Engineer: The target is the divalent-cation tolerance protein CutA from Alphaproteobacteria: MSDPVELHVACPDADTGLLIARAAVEARLAACGNVLRGVTSVFRWEAAVEEDGEALLVLKTVSSRTAALTRLIRDQHPYDLPAITWHEIAADEATARWLCDETTDPELPQTGTDGQAEPATDVPR

The starting binder is a nanobody: QVQLQESGGGLVQPGGSLRLSCAASGFNILLFEMSWVRQAPGEGREWVSDIKGVEGRTFYADSVKGRFTIARDNVKNTLYLLMDSLKSDDTAVYYCARAYYPGRSPRRVGYHWGQGTQVTVSS

Predicted complex (target, then binder):
Amino acid sequence: MSDPVELHVACPDADTGLLIARAAVEARLAACGNVLRGVTSVFRWEAAVEEDGEALLVLKTVSSRTAALTRLIRDQHPYDLPAITWHEIAADEATARWLCDETTDPELPQTGTDGQAEPATDVPR
Amino acid sequence: QVQLQESGGGLVQPGGSLRLSCAASGFNILLFEMSWVRQAPGEGREWVSDIKGVEGRTFYADSVKGRFTIARDNVKNTLYLLMDSLKSDDTAVYYCARAYYPGRSPRRVGYHWGQGTQVTVSS
């Protein structure tokens, strides 16, 4: 029941965005990432409105993963205070299933199936 | 936690060579602009060289062009400065530096510094 989420964060350049996207997908915290090059950002800096070039990283994930994804981004991001935002999105059923599948850890091998050992038997004596 | 640890400094004769190393931990050096900066006795810090981007674009101060080479090893997460044809003017403490952005944008750049390694070029 995790809802599809689209998460945005600006990066100083596209290479940074690609490395963070790769890390997020490898950790199964996002199903995919898009890096938009050639972004011009407008923001207030020391009482003036400034413009600078950035890249925009867009990650598709699910709501249950946003906390862990945010932590990964902050650990990897060269900004101390990156603005990380997201919103819930509608997705067709196949896409929603794919987002969920790619952000779920594969089922781990369970020793429990091998360890269907009998309960310990007390032998009264 | 960001840590930068320089090594490889020492005493060398003019015309000699040294290789400085900077072992980085707590971050991926590919994600940050990495620099060498030096400080001679009684002087301010002087920028020496940068390497940035996945392609590893390099930049050098005029005073070291053709003599120094910045490089990095992404497997070891280590930055290098290969110094050839050393001169007495190169005597300084050499610092490894990682650029970062203290705010939410690329507008202002801050640096994390290592402790430095002494290079002495003496006749």

Where does it sit?

Analyst: CDR1 lies against target Thr16, Leu19, Gln76 and Pro78, with CDR2 beside target Asp15. CDR3 follows the target's Pro78–Leu81 loop and reaches strands carrying aromatic Phe43 and Trp45 and acidic Glu50, Asp52 and Glu54. Every structure and outcome here is computed, not measured. Numbering is sequential along each chain. Swapped residues belong to the binder, and their contact partners to the target.

Engineer: The opening round is R107L. Arg107 rests on Phe43, Trp45 and Glu50 and forms salt bridges with Glu50 and Asp52. Would the variant be preferred?

Analyst: No; neither is predicted to bind better, so the start remains our reference, the best design so far. Leu107 keeps the packing, and its backbone hydrogen-bonds to Asp52, perhaps offsetting the lost salt bridges.

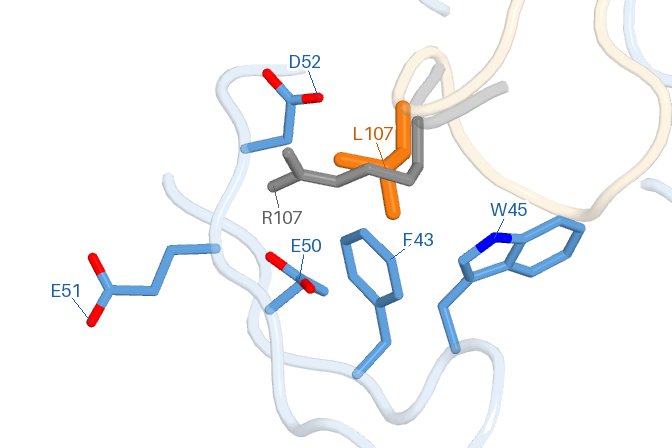
R107L, old side chain gray and new orange, with target Phe43, Trp45, Glu50 and Asp52 in blue. Here and below, any dashes link polar atoms that lie close in one sampled model; a bond that most other predictions lack is treated as absent in the text.

Engineer: R104W+R107M changes that arginine and Arg104, which touches Leu81 and hydrogen-bonds to its backbone. True or false: this costs binding.

Analyst: True, a loss is predicted. No reliable pose emerges. Since position 107 tolerates leucine, Trp104 is the likelier culprit.

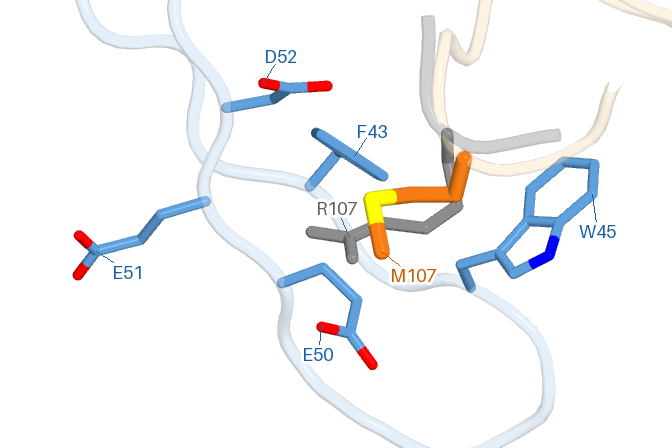
R107M beside target Phe43, Trp45, Glu50 and Asp52.

Engineer: In L30M+F32W+G103I, Leu30 grazes Leu19, Phe32 contacts Pro78, and Gly103 bonds backbone to backbone with Leu81. What is the net effect?

Analyst: A predicted loss. The binder cannot be placed confidently; crowding at 32 or 103 is possible, but neither swap is isolated.

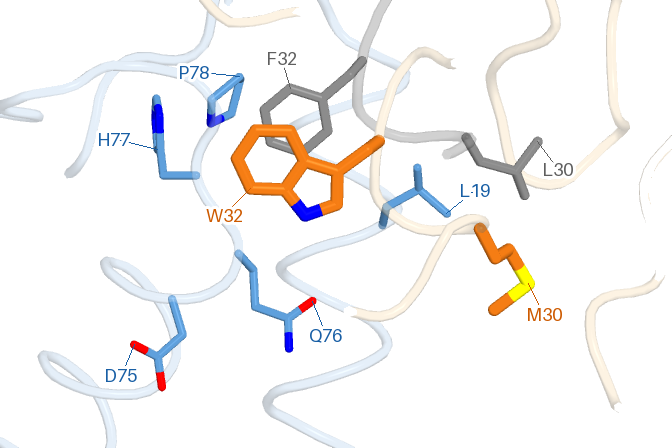
F32W and L30M near target Leu19, Gln76 and Pro78.

Engineer: Take L31Y+P102I+P106K. Leu31 touches Thr16, Leu19 and Gln76, Pro102 skims Asp80 and Leu81, and Pro106 meets Asp52, Glu54 and Tyr79. Is the variant preferred?

Analyst: Yes, it is predicted to bind better and becomes the reference. Lys106 forms a salt bridge with Asp52, which Arg107 gives up. It also hydrogen-bonds to the Pro12 and Gly53 backbones and lies against Pro12 and Tyr79. Tyr31 keeps Leu19 and Gln76, while Ile102 only brushes Asp80. An amine among acid and carbonyl groups plausibly helps, though the swaps share the credit.

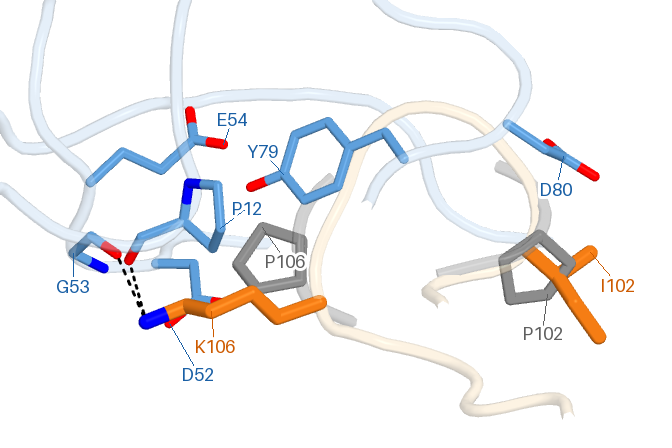
P106K and P102I with target Pro12, Asp52, Gly53, Tyr79 and Asp80.

Engineer: G103N replaces a glycine whose backbone now bonds to Asp80 and Leu81. True or false: binding suffers.

Analyst: True, and the predicted loss is large. No dependable pose remains. Glycine probably allows a close approach or backbone shape that asparagine cannot match.

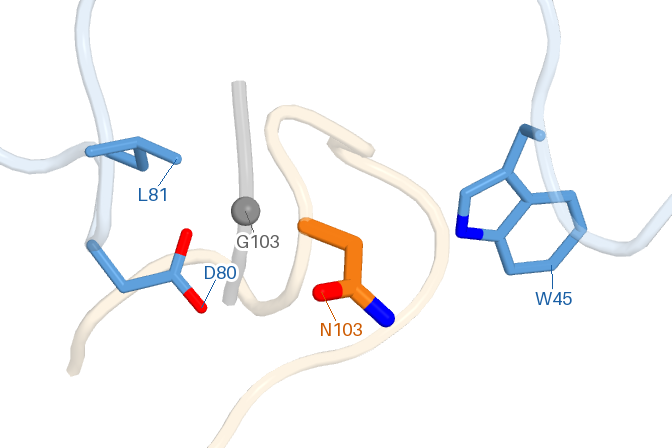
G103N near target Trp45, Asp80 and Leu81.

Engineer: In Y100F+K106T+R107K, Tyr100 leans on Asp80, Lys106 pairs with Asp52, and Arg107 contacts Phe43, Trp45, Glu50 and the Glu51 backbone. The net effect?

Analyst: A loss in modelled binding. Phe100 still meets Asp80, and Thr106 trades the salt bridge for hydrogen bonds. Lys107 keeps Trp45 and Glu50 but misses Phe43 and Glu51, and binder Arg108 leaves Trp45. Shorter reach at 106 and 107 may be responsible.

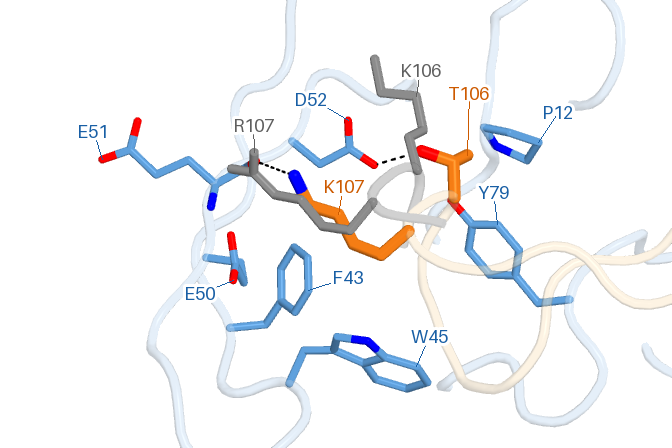
R107K and K106T with target Pro12, Phe43, Trp45, Glu50 and Asp52.

Engineer: Y100T+K106G removes the ring against Asp80 and the amine beside Asp52. Would it be preferred?

Analyst: No, the reference is predicted to bind far better. The variant has no trustworthy placement, possibly because both CDR3 supports shrink together.

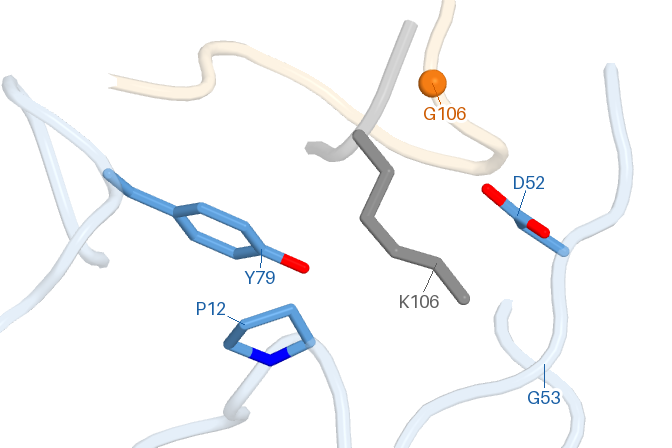
K106G laid onto the earlier pose, with target Pro12, Asp52, Gly53 and Tyr79.

Engineer: Y101I+K106L changes that lysine and Tyr101, which lies on Pro12, Pro78 and Tyr79 and shares backbone hydrogen bonds with Pro78 and Asp80. True or false: binding drops.

Analyst: True, sharply, in the prediction. The pose is uncertain. Leucine cannot supply lysine's polar bonds, and losing the aromatic ring may compound that.

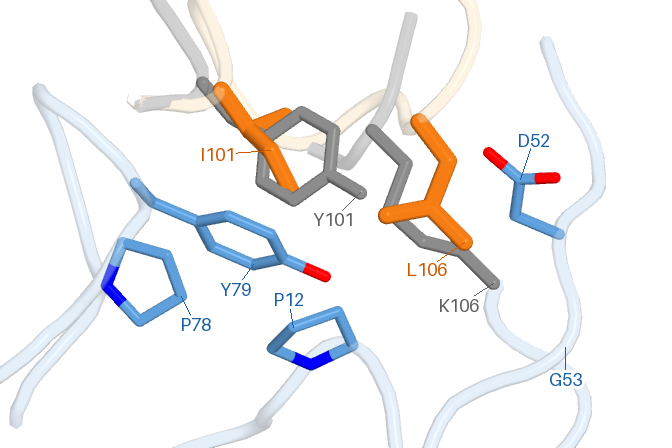
Y101I and K106L with target Pro12, Asp52, Pro78 and Tyr79.

Engineer: In F27Q+S105Y, Phe27 has no consistent contact and Ser105 touches Phe43. What is the net effect?

Analyst: A predicted gain, making this the reference. Gln27 hydrogen-bonds to the Asp75 backbone, Tyr105 spreads across Phe43, Trp45 and Glu54, and binder Val54 trades Leu19 for Asp15. The added bond, the broader aromatic contact or both could explain it.

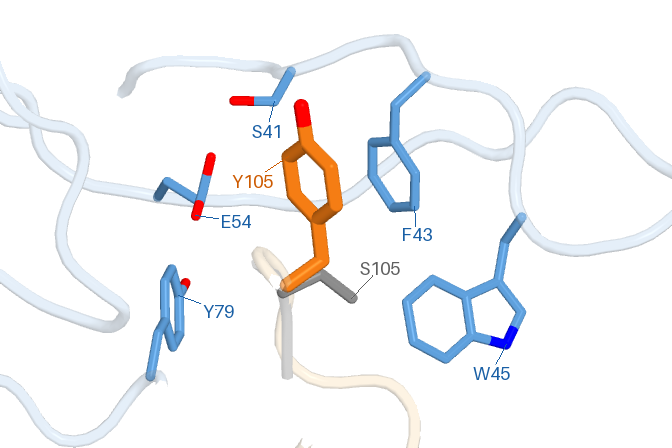
S105Y with target Phe43, Trp45 and Glu54.

Engineer: Y31I replaces a tyrosine now touching just Leu19. Is it preferred over the reference?

Analyst: Yes, it is expected to bind better and is carried forward. Ile31 contacts Leu19, Gln76 and Pro78, and the backbones of binder Gly26 and Asn28 gain hydrogen bonds to Gln76. The smaller side chain probably lets CDR1 settle closer.

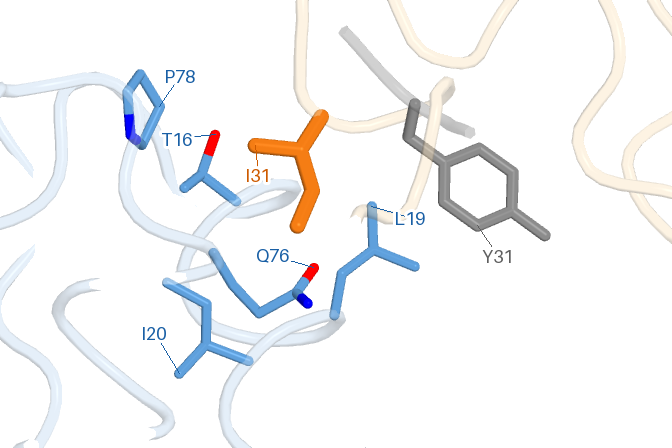
Y31I with target Leu19, Gln76 and Pro78.

Engineer: Y101H+R104Q alters the ring on Pro78 and Tyr79 and the arginine bonded to Leu81. True or false: it costs binding.

Analyst: True, modelled binding falls. His101 retains its backbone bonds but stops packing against Pro78, and Gln104 touches Leu81 without the hydrogen bond. Either loss could matter.

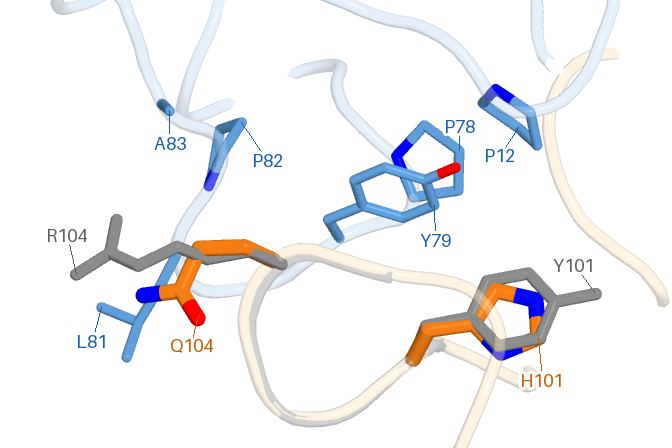
Y101H and R104Q with target Pro78, Tyr79 and Leu81.

Engineer: In L30T+Y100M+R108P, Leu30 meets Leu19, Tyr100 meets Asp80, and Arg108 lies on Trp45 while pairing with Glu46. The net effect?

Analyst: A large predicted loss, with no convincing pose. Proline removes a charge and may distort CDR3, but all three swaps are suspects.

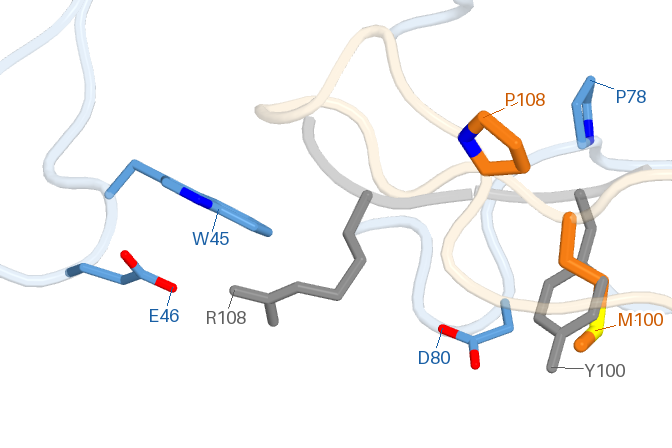
Y100M and R108P laid onto the earlier pose, with target Trp45, Glu46 and Asp80.

Engineer: G103H+R107Y changes the glycine bonded to Asp80 and Leu81 and the arginine spanning Phe43, Trp45, Glu50 and Asp52. Would it be preferred?

Analyst: No, the reference is computed to bind far better. His103 makes backbone bonds to both loop residues and reaches Trp45. Tyr107 keeps the aromatic packing without the salt bridges or the Glu51 bond, and binder Arg108 loses its bridge to Glu46. Lost charge pairing may contribute, though the earlier G103N and R107L results point toward position 103.

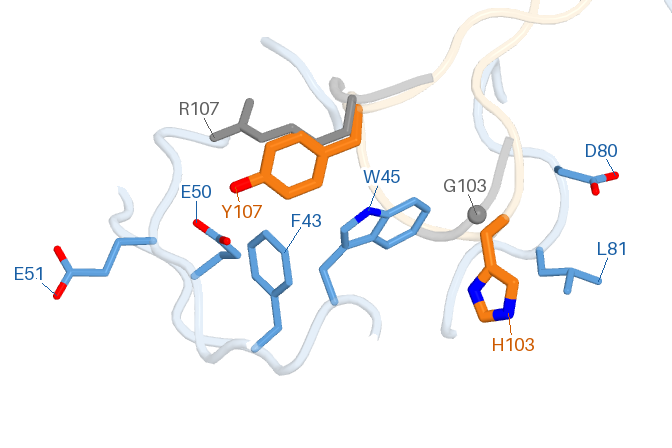
R107Y and G103H, the old binder laid onto the new pose, with target Phe43, Trp45, Glu50, Asp80 and Leu81.

Engineer: I31L changes the residue on Leu19, Gln76 and Pro78. True or false: binding is lost.

Analyst: False; predicted binding is about the same, and the reference stays. Leu31 exchanges Pro78 for Thr16, and binder Phe32 leaves Gln76. Either aliphatic shape seems to suit this patch.

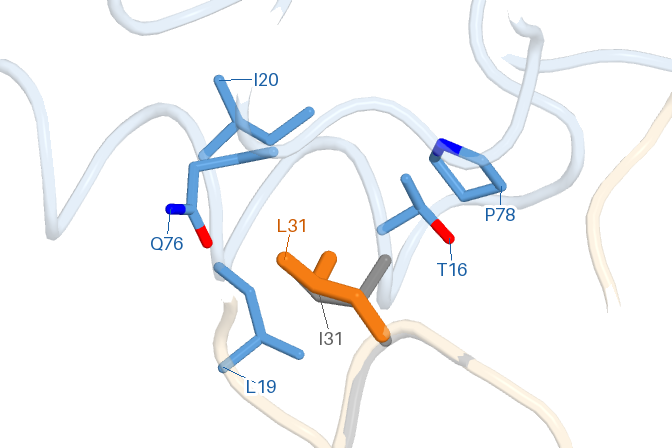
I31L with target Thr16, Leu19, Gln76 and Pro78.

Engineer: I31L+Y100N+R104I repeats that swap and changes the residues against Asp80 and Leu81. What is the net effect?

Analyst: A large computed loss, without a reliable pose. Since I31L alone is neutral, the cause probably lies at 100, 104 or both.

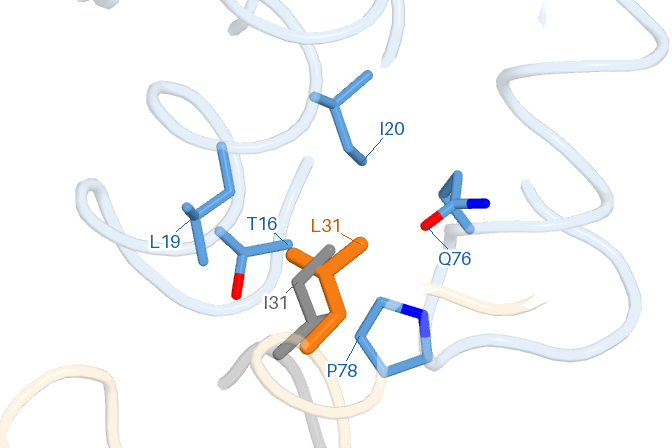
I31L near target Thr16, Leu19, Ile20, Gln76 and Pro78.

Engineer: This round is R104Y alone, at the arginine that touches Leu81 and bonds to its backbone. Is it preferred?

Analyst: No, the reference is predicted to bind better. Tyr104 keeps the packing but lacks the hydrogen bond. Binder Lys106 shifts its packing from Tyr79 to Asp52, and binder Phe32 leaves Gln76. Bulk apparently cannot replace arginine's long hydrogen-bond donor.

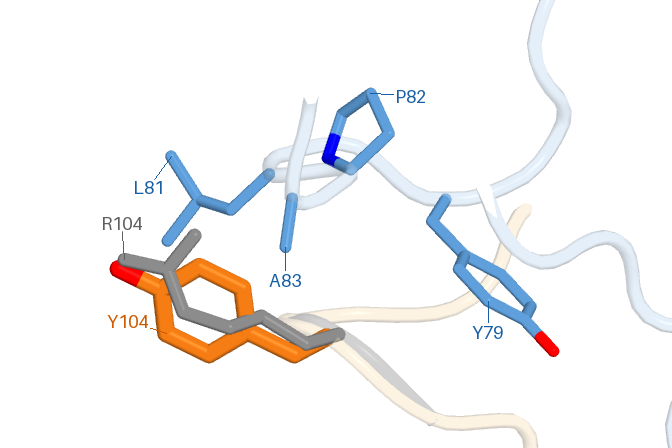
R104Y with target Tyr79, Leu81, Pro82 and Ala83.

Engineer: In L30F+I102V, Leu30 rests on Leu19 and Ile102 hardly reaches Trp45 and Asp80. True or false: this costs binding.

Analyst: True, a loss is predicted. Both positions keep their contacts, which leaves it unexplained locally. Binder Val54 gains Leu19, but binder Gly26, Asn28 and Phe32 all lose Gln76, suggesting that CDR1 shifts.

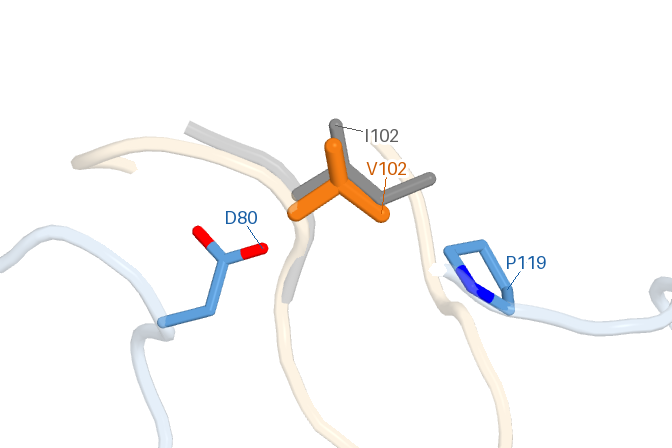
I102V, the old binder laid onto the new pose, with target Asp80 and Pro119.

Engineer: Which design leads overall?

Analyst: The one carrying F27Q+L31I+P102I+S105Y+P106K, predicted to bind far better than the start: QVQLQESGGGLVQPGGSLRLSCAASGQNILIFEMSWVRQAPGEGREWVSDIKGVEGRTFYADSVKGRFTIARDNVKNTLYLLMDSLKSDDTAVYYCARAYYIGRYKRRVGYHWGQGTQVTVSS

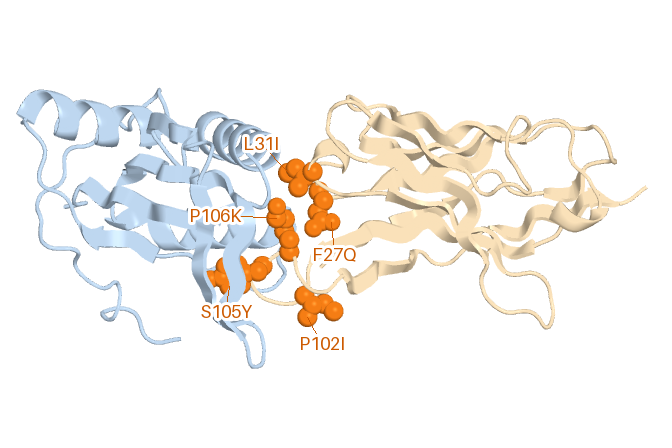
The final complex, target pale blue and binder pale orange, with side chains that differ from the start as orange spheres.

Engineer: What does this target want from a binder?

Analyst: The predictions favor a CDR3 whose backbone pairs with the target's Pro78–Leu81 loop. Single swaps support binder Gly103 and Arg104 there, while Tyr100 and Tyr101 have support only from combined swaps. On the target's aromatic, acidic strands, the favored arrangement, also judged in combinations, is a ring at binder position 105 followed by long cations: Lys106, Arg107 and Arg108. Leucine does serve at 107 in the starting design.

In CDR1, the predictions favor isoleucine or leucine at 31 against target Leu19, with Leu30 alongside and hydrogen bonds to target Asp75 and Gln76. They argue against tyrosine at 31, losing the hydrogen bond at 104, stripping the charge from 106, and especially adding a side chain at 103.